The site on this cupin type-2 domain-containing protein from Alphaproteobacteria poses a mixed chemical problem. A binder has to satisfy exposed backbone along the target's first strand, cover nonpolar side chains spread over strands and loops, and accommodate a charged lysine nearby.

Target sequence: MIGIAEIAPNVSIGRHTHPGPESGYLIEGGFELLIDGEAPRMLKAGDSYKVPPRTVHDAKTGPEGAKVIATYVVEKGQPIASPAK

The binder is an antibody Fv, numbered sequentially along each chain, and it starts as: VH: DVQLQESGPSLVKPSQTLSLTCSVTGDSITSGGWSWIRKFPGNRLEYMGYVFLNGVVIYNPSLKSRISITRDTSKNQYYLDLNSVTTEDTATYYCANETGEYWGQGTLVTVSA VL: DIVLTQSPATLSVTPGNSVSLSCRASQSVGDYLHWYQQKSHESPRLLIKYVSTRVSGIPSRFSGSGSGTDFTLSINSVETEDFGMYFCQQNILLPGTFGGGTKLEIK

A model of the two together, with the target as the first chain:
């Protein structure tokens, strides 16, 4: 699945998982990507990222928010995203 | 158990903003994703946009900057704002969950001078 | 944009007969293709998800098939309750698009 995801300015979207890998390319704005087991990454327009399957992650936007071309590999019958602790 | 109910005006004037509310009962709006769909006269369906459980949104590109989908998790409601409406926005508006298994009853919105 | 073309636009059938409804995508949607039913004055009802998986509570006379760009909804032994509109929907390119629909009506 692919779409253009939009994240409001100055928010944390919260810790969550996807059943498959996520890949993204930032079109506008930026965020701090927080993947469990990895150092935080600050991403900006033009950067790309990948999140392994079922890996807890979060994103925290700055004042510009973010617009991302996001790709999700899903599991049939499962939601695209699930909350995590 | 999940029930969705649309509410809002049935008549909106051109150039104004159409604002609708979807009230969700039987589940928390933070447990899944939610969408807005509309049906035009002539039976054409359009998927307008969708909000993830975490508040991230994906809009139909054809609605380009005219659309906003937001939530109030404390009221268990999510909202549609469609600005700069024309008579071509006359449709029945539905809210639905991410998988399309639960739908509201729909609300007809007429855009007319 | 992914365009879904449904044919025929209208399908007249006598109850008890079987029918097939076609959905063709302008580009491959993989298996991210779903089928909805909408009867007069009702909300859409999801019938089939991911080409061929019936939603819980959907009668076994409904089945889906196809792949890539060409998809079919089959209804074996149509019942009077089956008359209405049928839409295909893709969600490989989010938030997704609907086909133009097929009206199933009594002959």
């Amino acid at each position: 699945m692919i779409g253009i995801a939009e994240i409001a300015p100055n928010v944390s979207i919260g810790r969550h998982t996807h059943p498959g890998p996520e890949s993204g390319y930032l079109i506008e704005g930026g965020f701090e990507l927080l993947i469990d087991g990895e150092a935080p990454r600050m991403l900006k327009a033009g950067d790309s990222y990948k999140v392994p399957p079922r890996t807890v992650h979060d994103a925290k936007t700055g004042p510009e928010g973010a617009k991302v071309i996001a790709t999700y590999v899903v599991e049939k019958g499962q939601p695209i995203a699930s909350p995590a602790k | 158990d999940v029930q969705l109910q649309e509410s809002g005006p049935s008549l909106v004037k051109p150039s104004q903003t159409l604002s609708l509310t979807c009230s969700v009962t039987g589940d928390s709006i933070t447990s899944g994703g939610w969408s807005w769909i509309r049906k035009f006269p002539g039976n054409r369906l359009e998927y307008m946009g969708y909000v993830f459980l975490n508040g991230v949104v994906i809009y139909n590109p054809s609605l380009k900057s005219r659309i906003s989908i937001t939530r109030d998790t404390s009221k268990n409601q999510y909202y549609l704002d469609l600005n700069s409406v024309t008579t071509e926005d006359t449709a029945t508006y539905y809210c639905a969950n991410e998988t399309g298994e639960y739908w509201g009853q729909g609300t007809l919105v007429t855009v007319s001078a | 944009d992914i365009v879904l073309t449904q044919s025929p636009a209208t399908l007249s059938v006598t109850p008890g007969n079987s029918v097939s409804l076609s959905c063709r995508a302008s580009q491959s949607v993989g298996d991210y293709l779903h089928w909805y039913q909408q009867k007069s004055h009702e909300s859409p009802r999801l019938l089939i998800k991911y080409v061929s998986t019936r939603v819980s509570g959907i009668p076994s006379r409904f089945s889906g098939s196809g792949s890539g760009t060409d998809f079919t909804l089959s209804i074996n032994s149509v019942e009077t309750e089956d008359f209405g509109m049928y839409f295909c929907q893709q969600n490989i390119l989010l938030p997704g698009t609907f086909g133009g629909g097929t009206k199933l009506e009594i002959k």

Every structure and binding outcome here comes from computed predictions, and none is measured.

In the starting model, light-chain Ile92 and Leu94 form backbone hydrogen bonds with target Ile2, and heavy-chain Val57 does the same with target Glu6. CDR-H2 also reaches target Ile13 and the loop around Ile80. Each variant is built on and compared with the template, meaning the best design so far.

The first substitution is light-chain D31T in CDR-L1, where Asp31 forms a salt bridge with target Lys76. On evaluation, this variant is predicted to bind more weakly than the template. Thr31 keeps no steady contact with the target, and the likely cost is the missing charge pair. Asp31 stays.

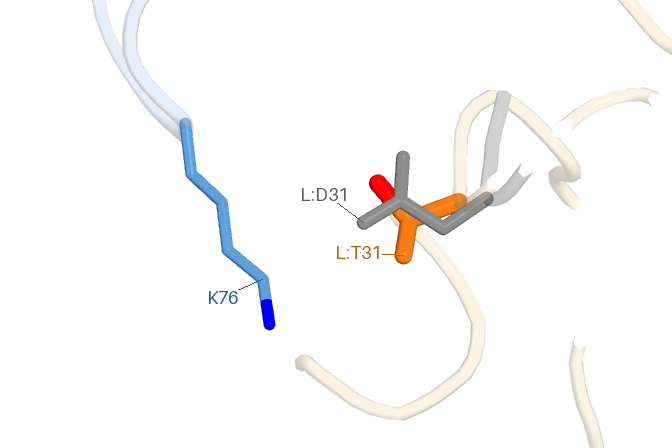
Light-chain D31T near target Lys76, with the old side chain in gray, the new one in orange and target residues in blue. Here and below, any dashes link polar atoms that lie close in one sampled model; a bond that most other predictions lack is treated as absent in the text.

Light-chain D31S replaces the same partner of target Lys76 with a smaller hydroxyl side chain. The effect on predicted binding is strongly detrimental. The model yields no reliable pose, so Ser31 cannot be assigned contacts. Both neutral replacements point to a need for the carboxylate, though why serine fares so badly is unclear.

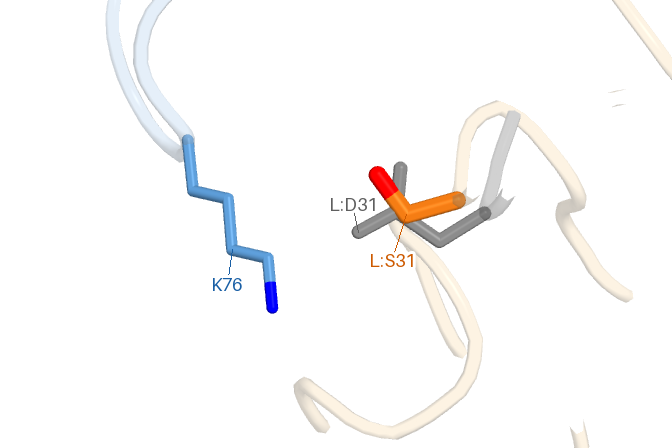
Light-chain D31S, shown with target Lys76.

Next door, light-chain Y32K replaces a ring that rests against target Met1 and Val74. One would expect this variant to bind far more weakly than the template. Its placement on the target is uncertain. A positive charge plausibly suits neither these nonpolar partners nor the nearby target Lys76.

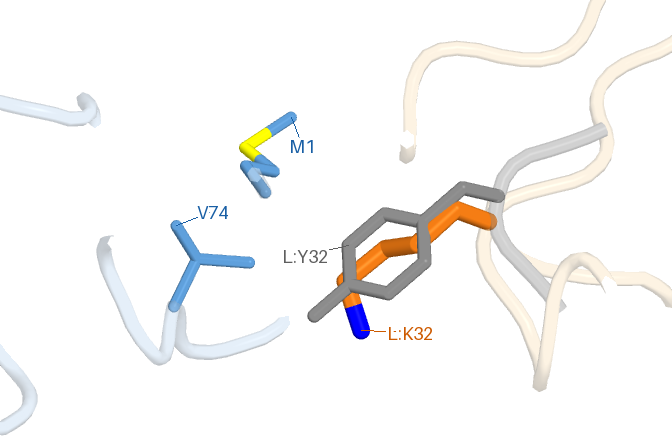
Light-chain Y32K, shown with target Met1 and Val74.

Light-chain Y32W offers target Met1 and Val74 a larger aromatic ring in place of the tyrosine. Predicted affinity turns out much lower, with no dependable structure to inspect. Tryptophan is uncharged and largely nonpolar, so its bulk or shape may be the difficulty. The template is unchanged.

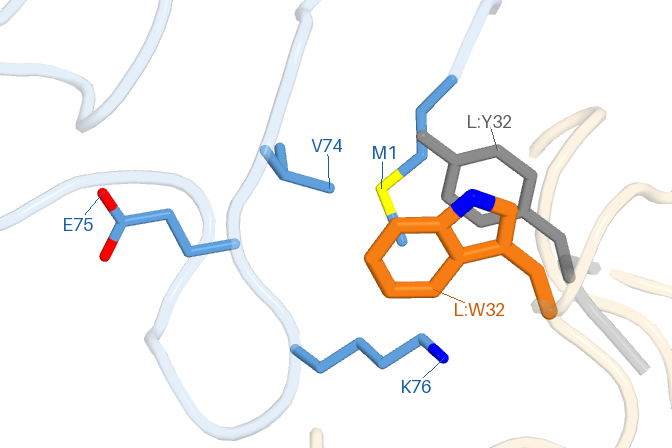
Light-chain Y32W, shown with target Met1, Val74, Glu75 and Lys76.

In CDR-L2, light-chain Y50Q removes a ring that lies against target Lys76. This variant is computed to bind more weakly than the template and is set aside. The pose is too uncertain to say what Gln50 touches. A tyrosine offers a broad face to a lysine's hydrocarbon chain and charged tip, which a flexible amide probably cannot match.

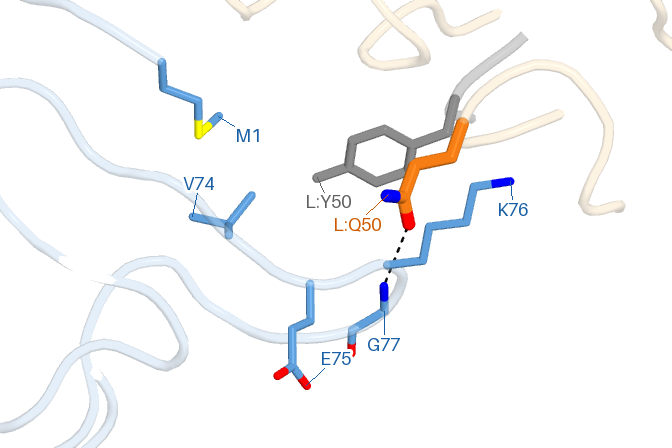
Light-chain Y50Q, shown with target Met1 and the stretch from Val74 to Gly77.

Heavy-chain I58F changes a CDR-H2 residue that contacts target Ile4 and Ala5 on the first strand. The effect on modelled binding is favorable. Phe58 keeps both partners and adds target Gly3 and Tyr72, while heavy-chain Tyr50 gains contact with target Ile80. Glycine has no side chain, so the ring probably fills open space above the strand. I58F enters the template.

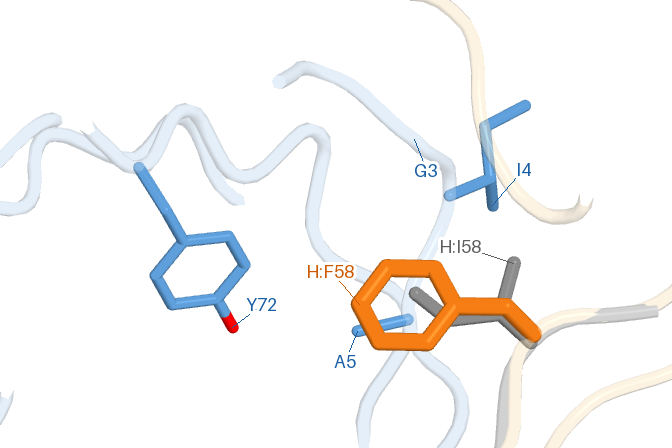
Heavy-chain I58F, shown with target Gly3, Ile4, Ala5 and Tyr72.

Heavy-chain F58M exchanges that ring, which spans target Gly3, Ile4, Ala5 and Tyr72, for a flexible thioether. One would expect this variant to hold the target more weakly than the template does. Met58 reaches only Gly3 and Ala5. Heavy-chain Tyr50 loses target Ile80, although heavy-chain Val57 gains packing against target Glu6. The patch seems to reward a broad, flat side chain beyond simple hydrophobicity, and Phe58 stays.

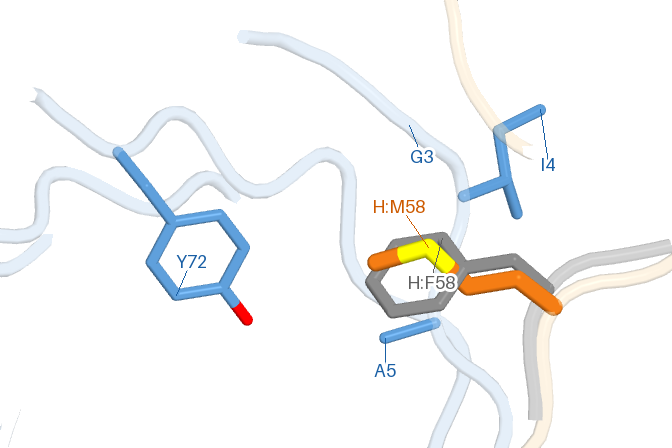
Heavy-chain F58M, shown with target Gly3, Ile4, Ala5 and Tyr72.

Light-chain Y32L puts an aliphatic side chain where the tyrosine meets target Met1 and Val74. Predicted affinity turns out higher. Leu32 only grazes those residues, and the other changes appear in the heavy chain. There Leu53 trades target Ser82 and Pro83 for Ile13 and His16, Gly55 gains a backbone hydrogen bond with target Ala8, and Phe52 loses target Tyr72. A smaller nonpolar residue may let the whole Fv settle differently, so the benefit could arise far from the substitution. Y32L is carried forward.

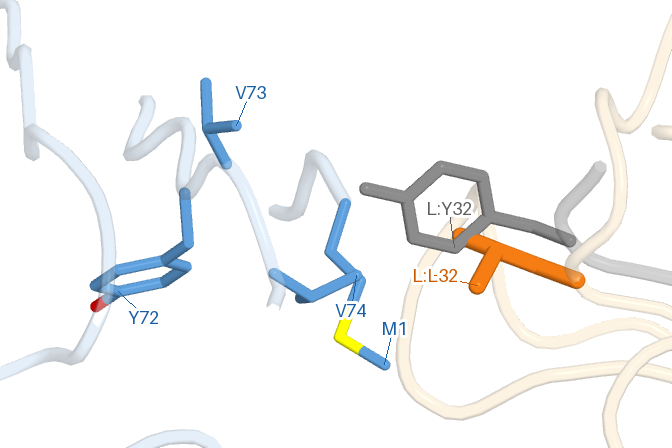
Light-chain Y32L, shown with target Met1, Tyr72, Val73 and Val74.

In CDR-L3, light-chain L93P alters a residue that leans on target Ile2. This variant is predicted to bind far more weakly than the template, and no trustworthy pose emerges. Both flanking residues hydrogen-bond to the backbone of Ile2, so proline's constrained ring may distort that pairing as well as remove the leucine's contact. Leu93 stays.

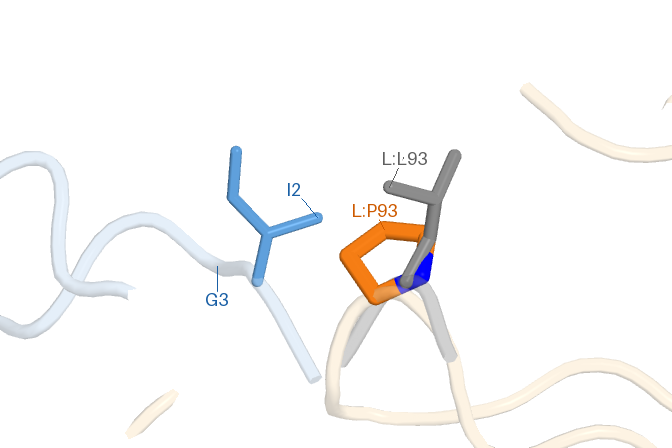
Light-chain L93P laid onto the template's pose, with target Ile2 and Gly3.

Heavy-chain E98F replaces the CDR-H3 glutamate that touches target Pro79 and hydrogen-bonds to the backbone of target Ile80. The computed effect on binding is severely detrimental. The new contacts cannot be read with confidence. A phenyl ring cannot replace the glutamate's hydrogen bond and may also crowd the loop. Glu98 is retained.

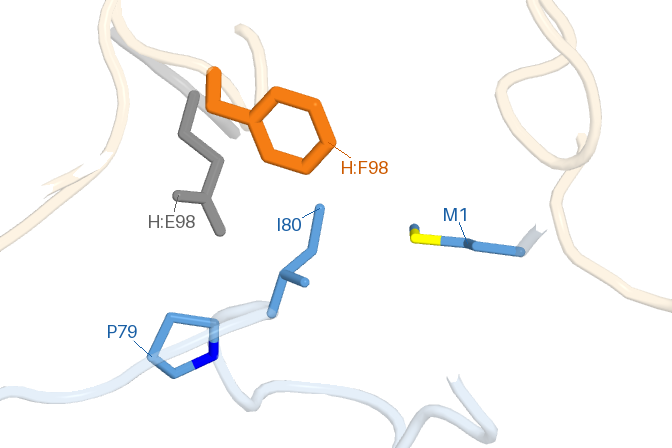
Heavy-chain E98F laid onto the template's pose, with target Met1, Pro79 and Ile80.

Back in CDR-H2, heavy-chain F52I changes a ring that now sits against target Ile80 and Ala81. One would expect this variant to bind more tightly than the template. Ile52 touches the same residues, so the contacts do not explain the gain. Its compact shape, branched at the beta carbon, may simply fit better. F52I joins the template.

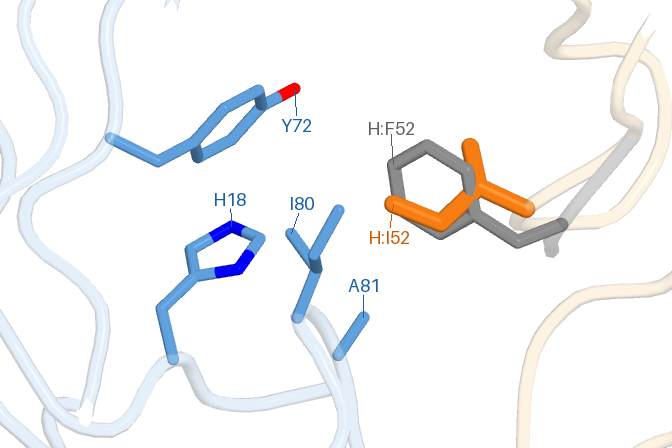
Heavy-chain F52I, shown with target His18, Tyr72, Ile80 and Ala81.

Heavy-chain Y50F removes the hydroxyl from another ring in contact with target Ile80. Modelled affinity turns out essentially unchanged. Phe50 still meets Ile80. Heavy-chain Glu98 shifts its packing from target Pro79 to Ile80, light-chain Leu94 gains target Tyr72, and heavy-chain Ile52 loses target Ile80 and Ala81. The hydroxyl appears dispensable, or these shifts offset one another. The template keeps Tyr50.

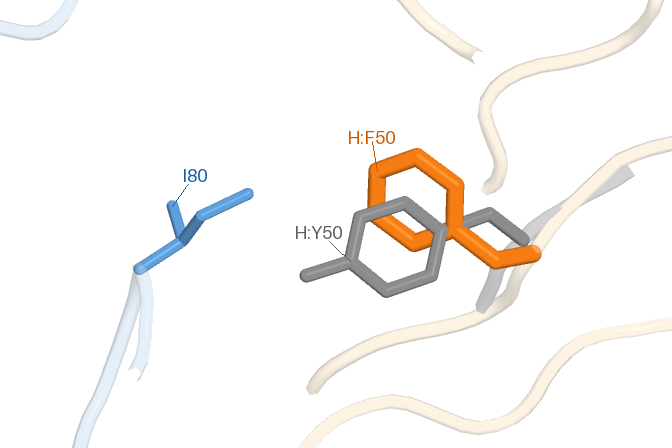
Heavy-chain Y50F, shown with target Ile80.

Heavy-chain L53V shortens a side chain that bridges target Ile13, His16 and Ala81. This variant is computed to bind much more weakly than the template. Val53 lies against target Ala81, Ser82 and Pro83, away from Ile13 and His16. Heavy-chain Asn54 and Gly55 lose their hydrogen bonds to the backbone of target Ser12 and Ala8, respectively, and heavy-chain Ile52 loses target Ala81. Leucine's reach probably helps hold CDR-H2 against both target loops, and it stays.

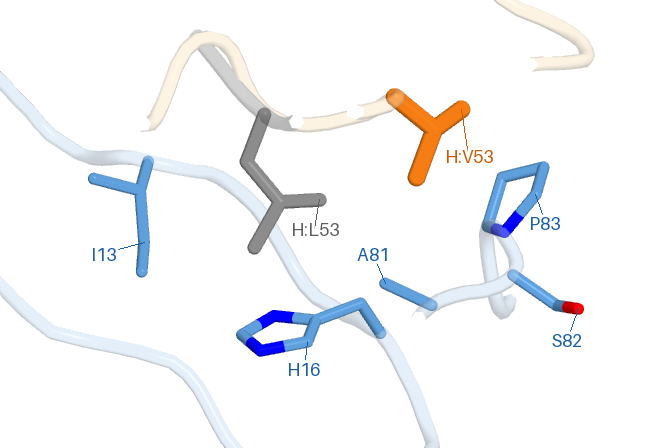
Heavy-chain L53V, shown with target Ile13, His16, Ala81, Ser82 and Pro83.

Light-chain I92E introduces an acid at a position whose only contact is a backbone hydrogen bond with target Ile2. The effect on predicted binding is favorable. Glu92 preserves that bond and adds one to the backbone of target Met1, while light-chain Asn91 gains contact with Met1. The carboxylate likely supplies a polar partner that isoleucine cannot. Because the target sequence may be a single domain of a longer protein, the surroundings of Met1 could differ in the full chain. I92E is carried forward.

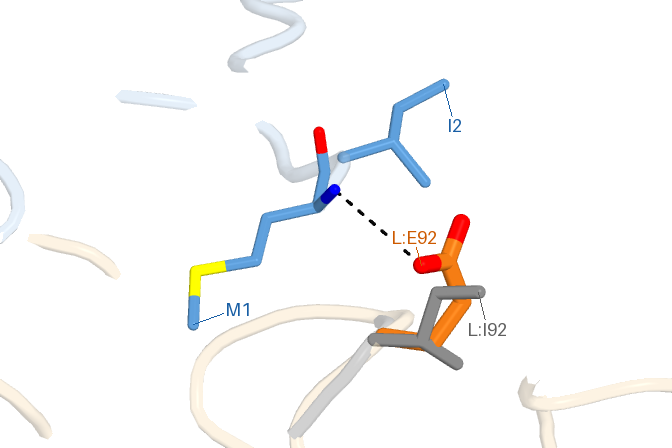
Light-chain I92E, shown with target Met1 and Ile2.

Heavy-chain I52L moves the branch point of a side chain that contacts target Ile80 in the current template. Predicted affinity turns out far lower. Leu52 still touches Ile80, but heavy-chain Leu53 leaves target Ile13 and His16 for Ser82. Heavy-chain Asn54 switches its hydrogen bond from the target Ser12 backbone to His16, and heavy-chain Val56 gains target Ala5. Shape at position 52 seems to influence how the neighboring residues sit, even when size is unchanged. Ile52 stays.

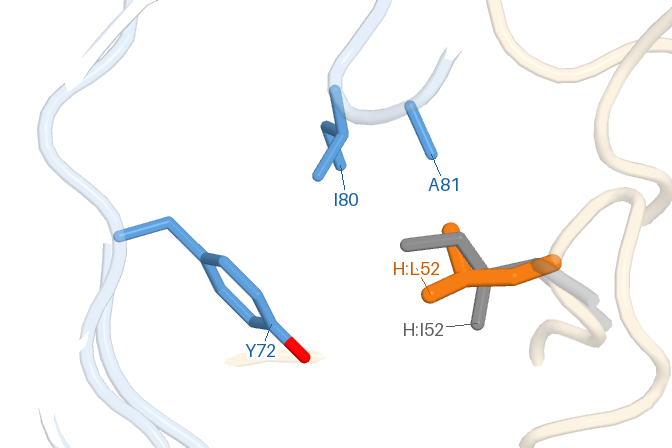
Heavy-chain I52L, shown with target Tyr72, Ile80 and Ala81.

The best design overall combines heavy-chain F52I and I58F with light-chain Y32L and I92E. It is predicted to bind far more strongly than the starting Fv, and its interface is modelled with confidence.

Final sequence: VH: DVQLQESGPSLVKPSQTLSLTCSVTGDSITSGGWSWIRKFPGNRLEYMGYVILNGVVFYNPSLKSRISITRDTSKNQYYLDLNSVTTEDTATYYCANETGEYWGQGTLVTVSA VL: DIVLTQSPATLSVTPGNSVSLSCRASQSVGDLLHWYQQKSHESPRLLIKYVSTRVSGIPSRFSGSGSGTDFTLSINSVETEDFGMYFCQQNELLPGTFGGGTKLEIK

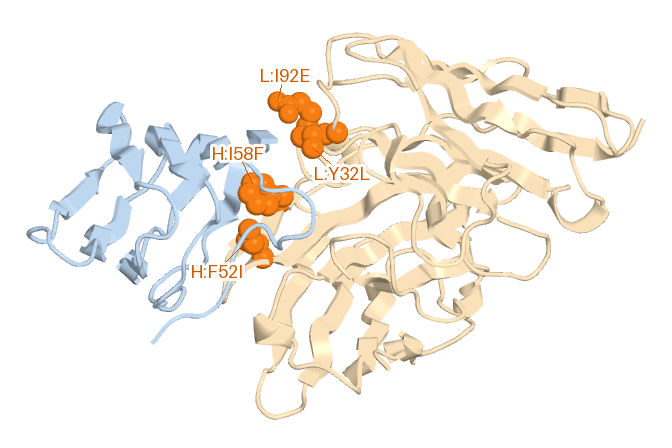
The final complex, with the target in pale blue, the binder in pale orange and side chains that differ from the start as orange spheres.

The predictions favor a binder that pairs with the target's backbone at several points: light-chain positions 92 and 94 with target Ile2, and heavy-chain Val57 and Gly55 with target Glu6 and Ala8. Around these bonds, they favor nonpolar side chains of particular shapes. In the heavy chain, that means phenylalanine at 58 over the first strand, isoleucine at 52 against target Ile80, and leucine at 53 reaching target Ile13 and His16. Either tyrosine or phenylalanine serves at heavy-chain 50. In the light chain, it means a modest aliphatic residue at 32 beside target Met1 and leucine at 93 on target Ile2.

Acids are favored where they have a defined partner: light-chain Glu92 at the backbone of target Met1, heavy-chain Glu98 at the backbone of target Ile80, and light-chain Asp31 at target Lys76, with the ring of light-chain Tyr50 alongside. In the light chain, the predictions argue against neutralizing 31, placing lysine or tryptophan at 32, trading the ring at 50 for an amide, or putting proline at 93. In the heavy chain, they disfavor phenylalanine at 98 and even conservative-looking choices such as leucine at 52, valine at 53 and methionine at 58.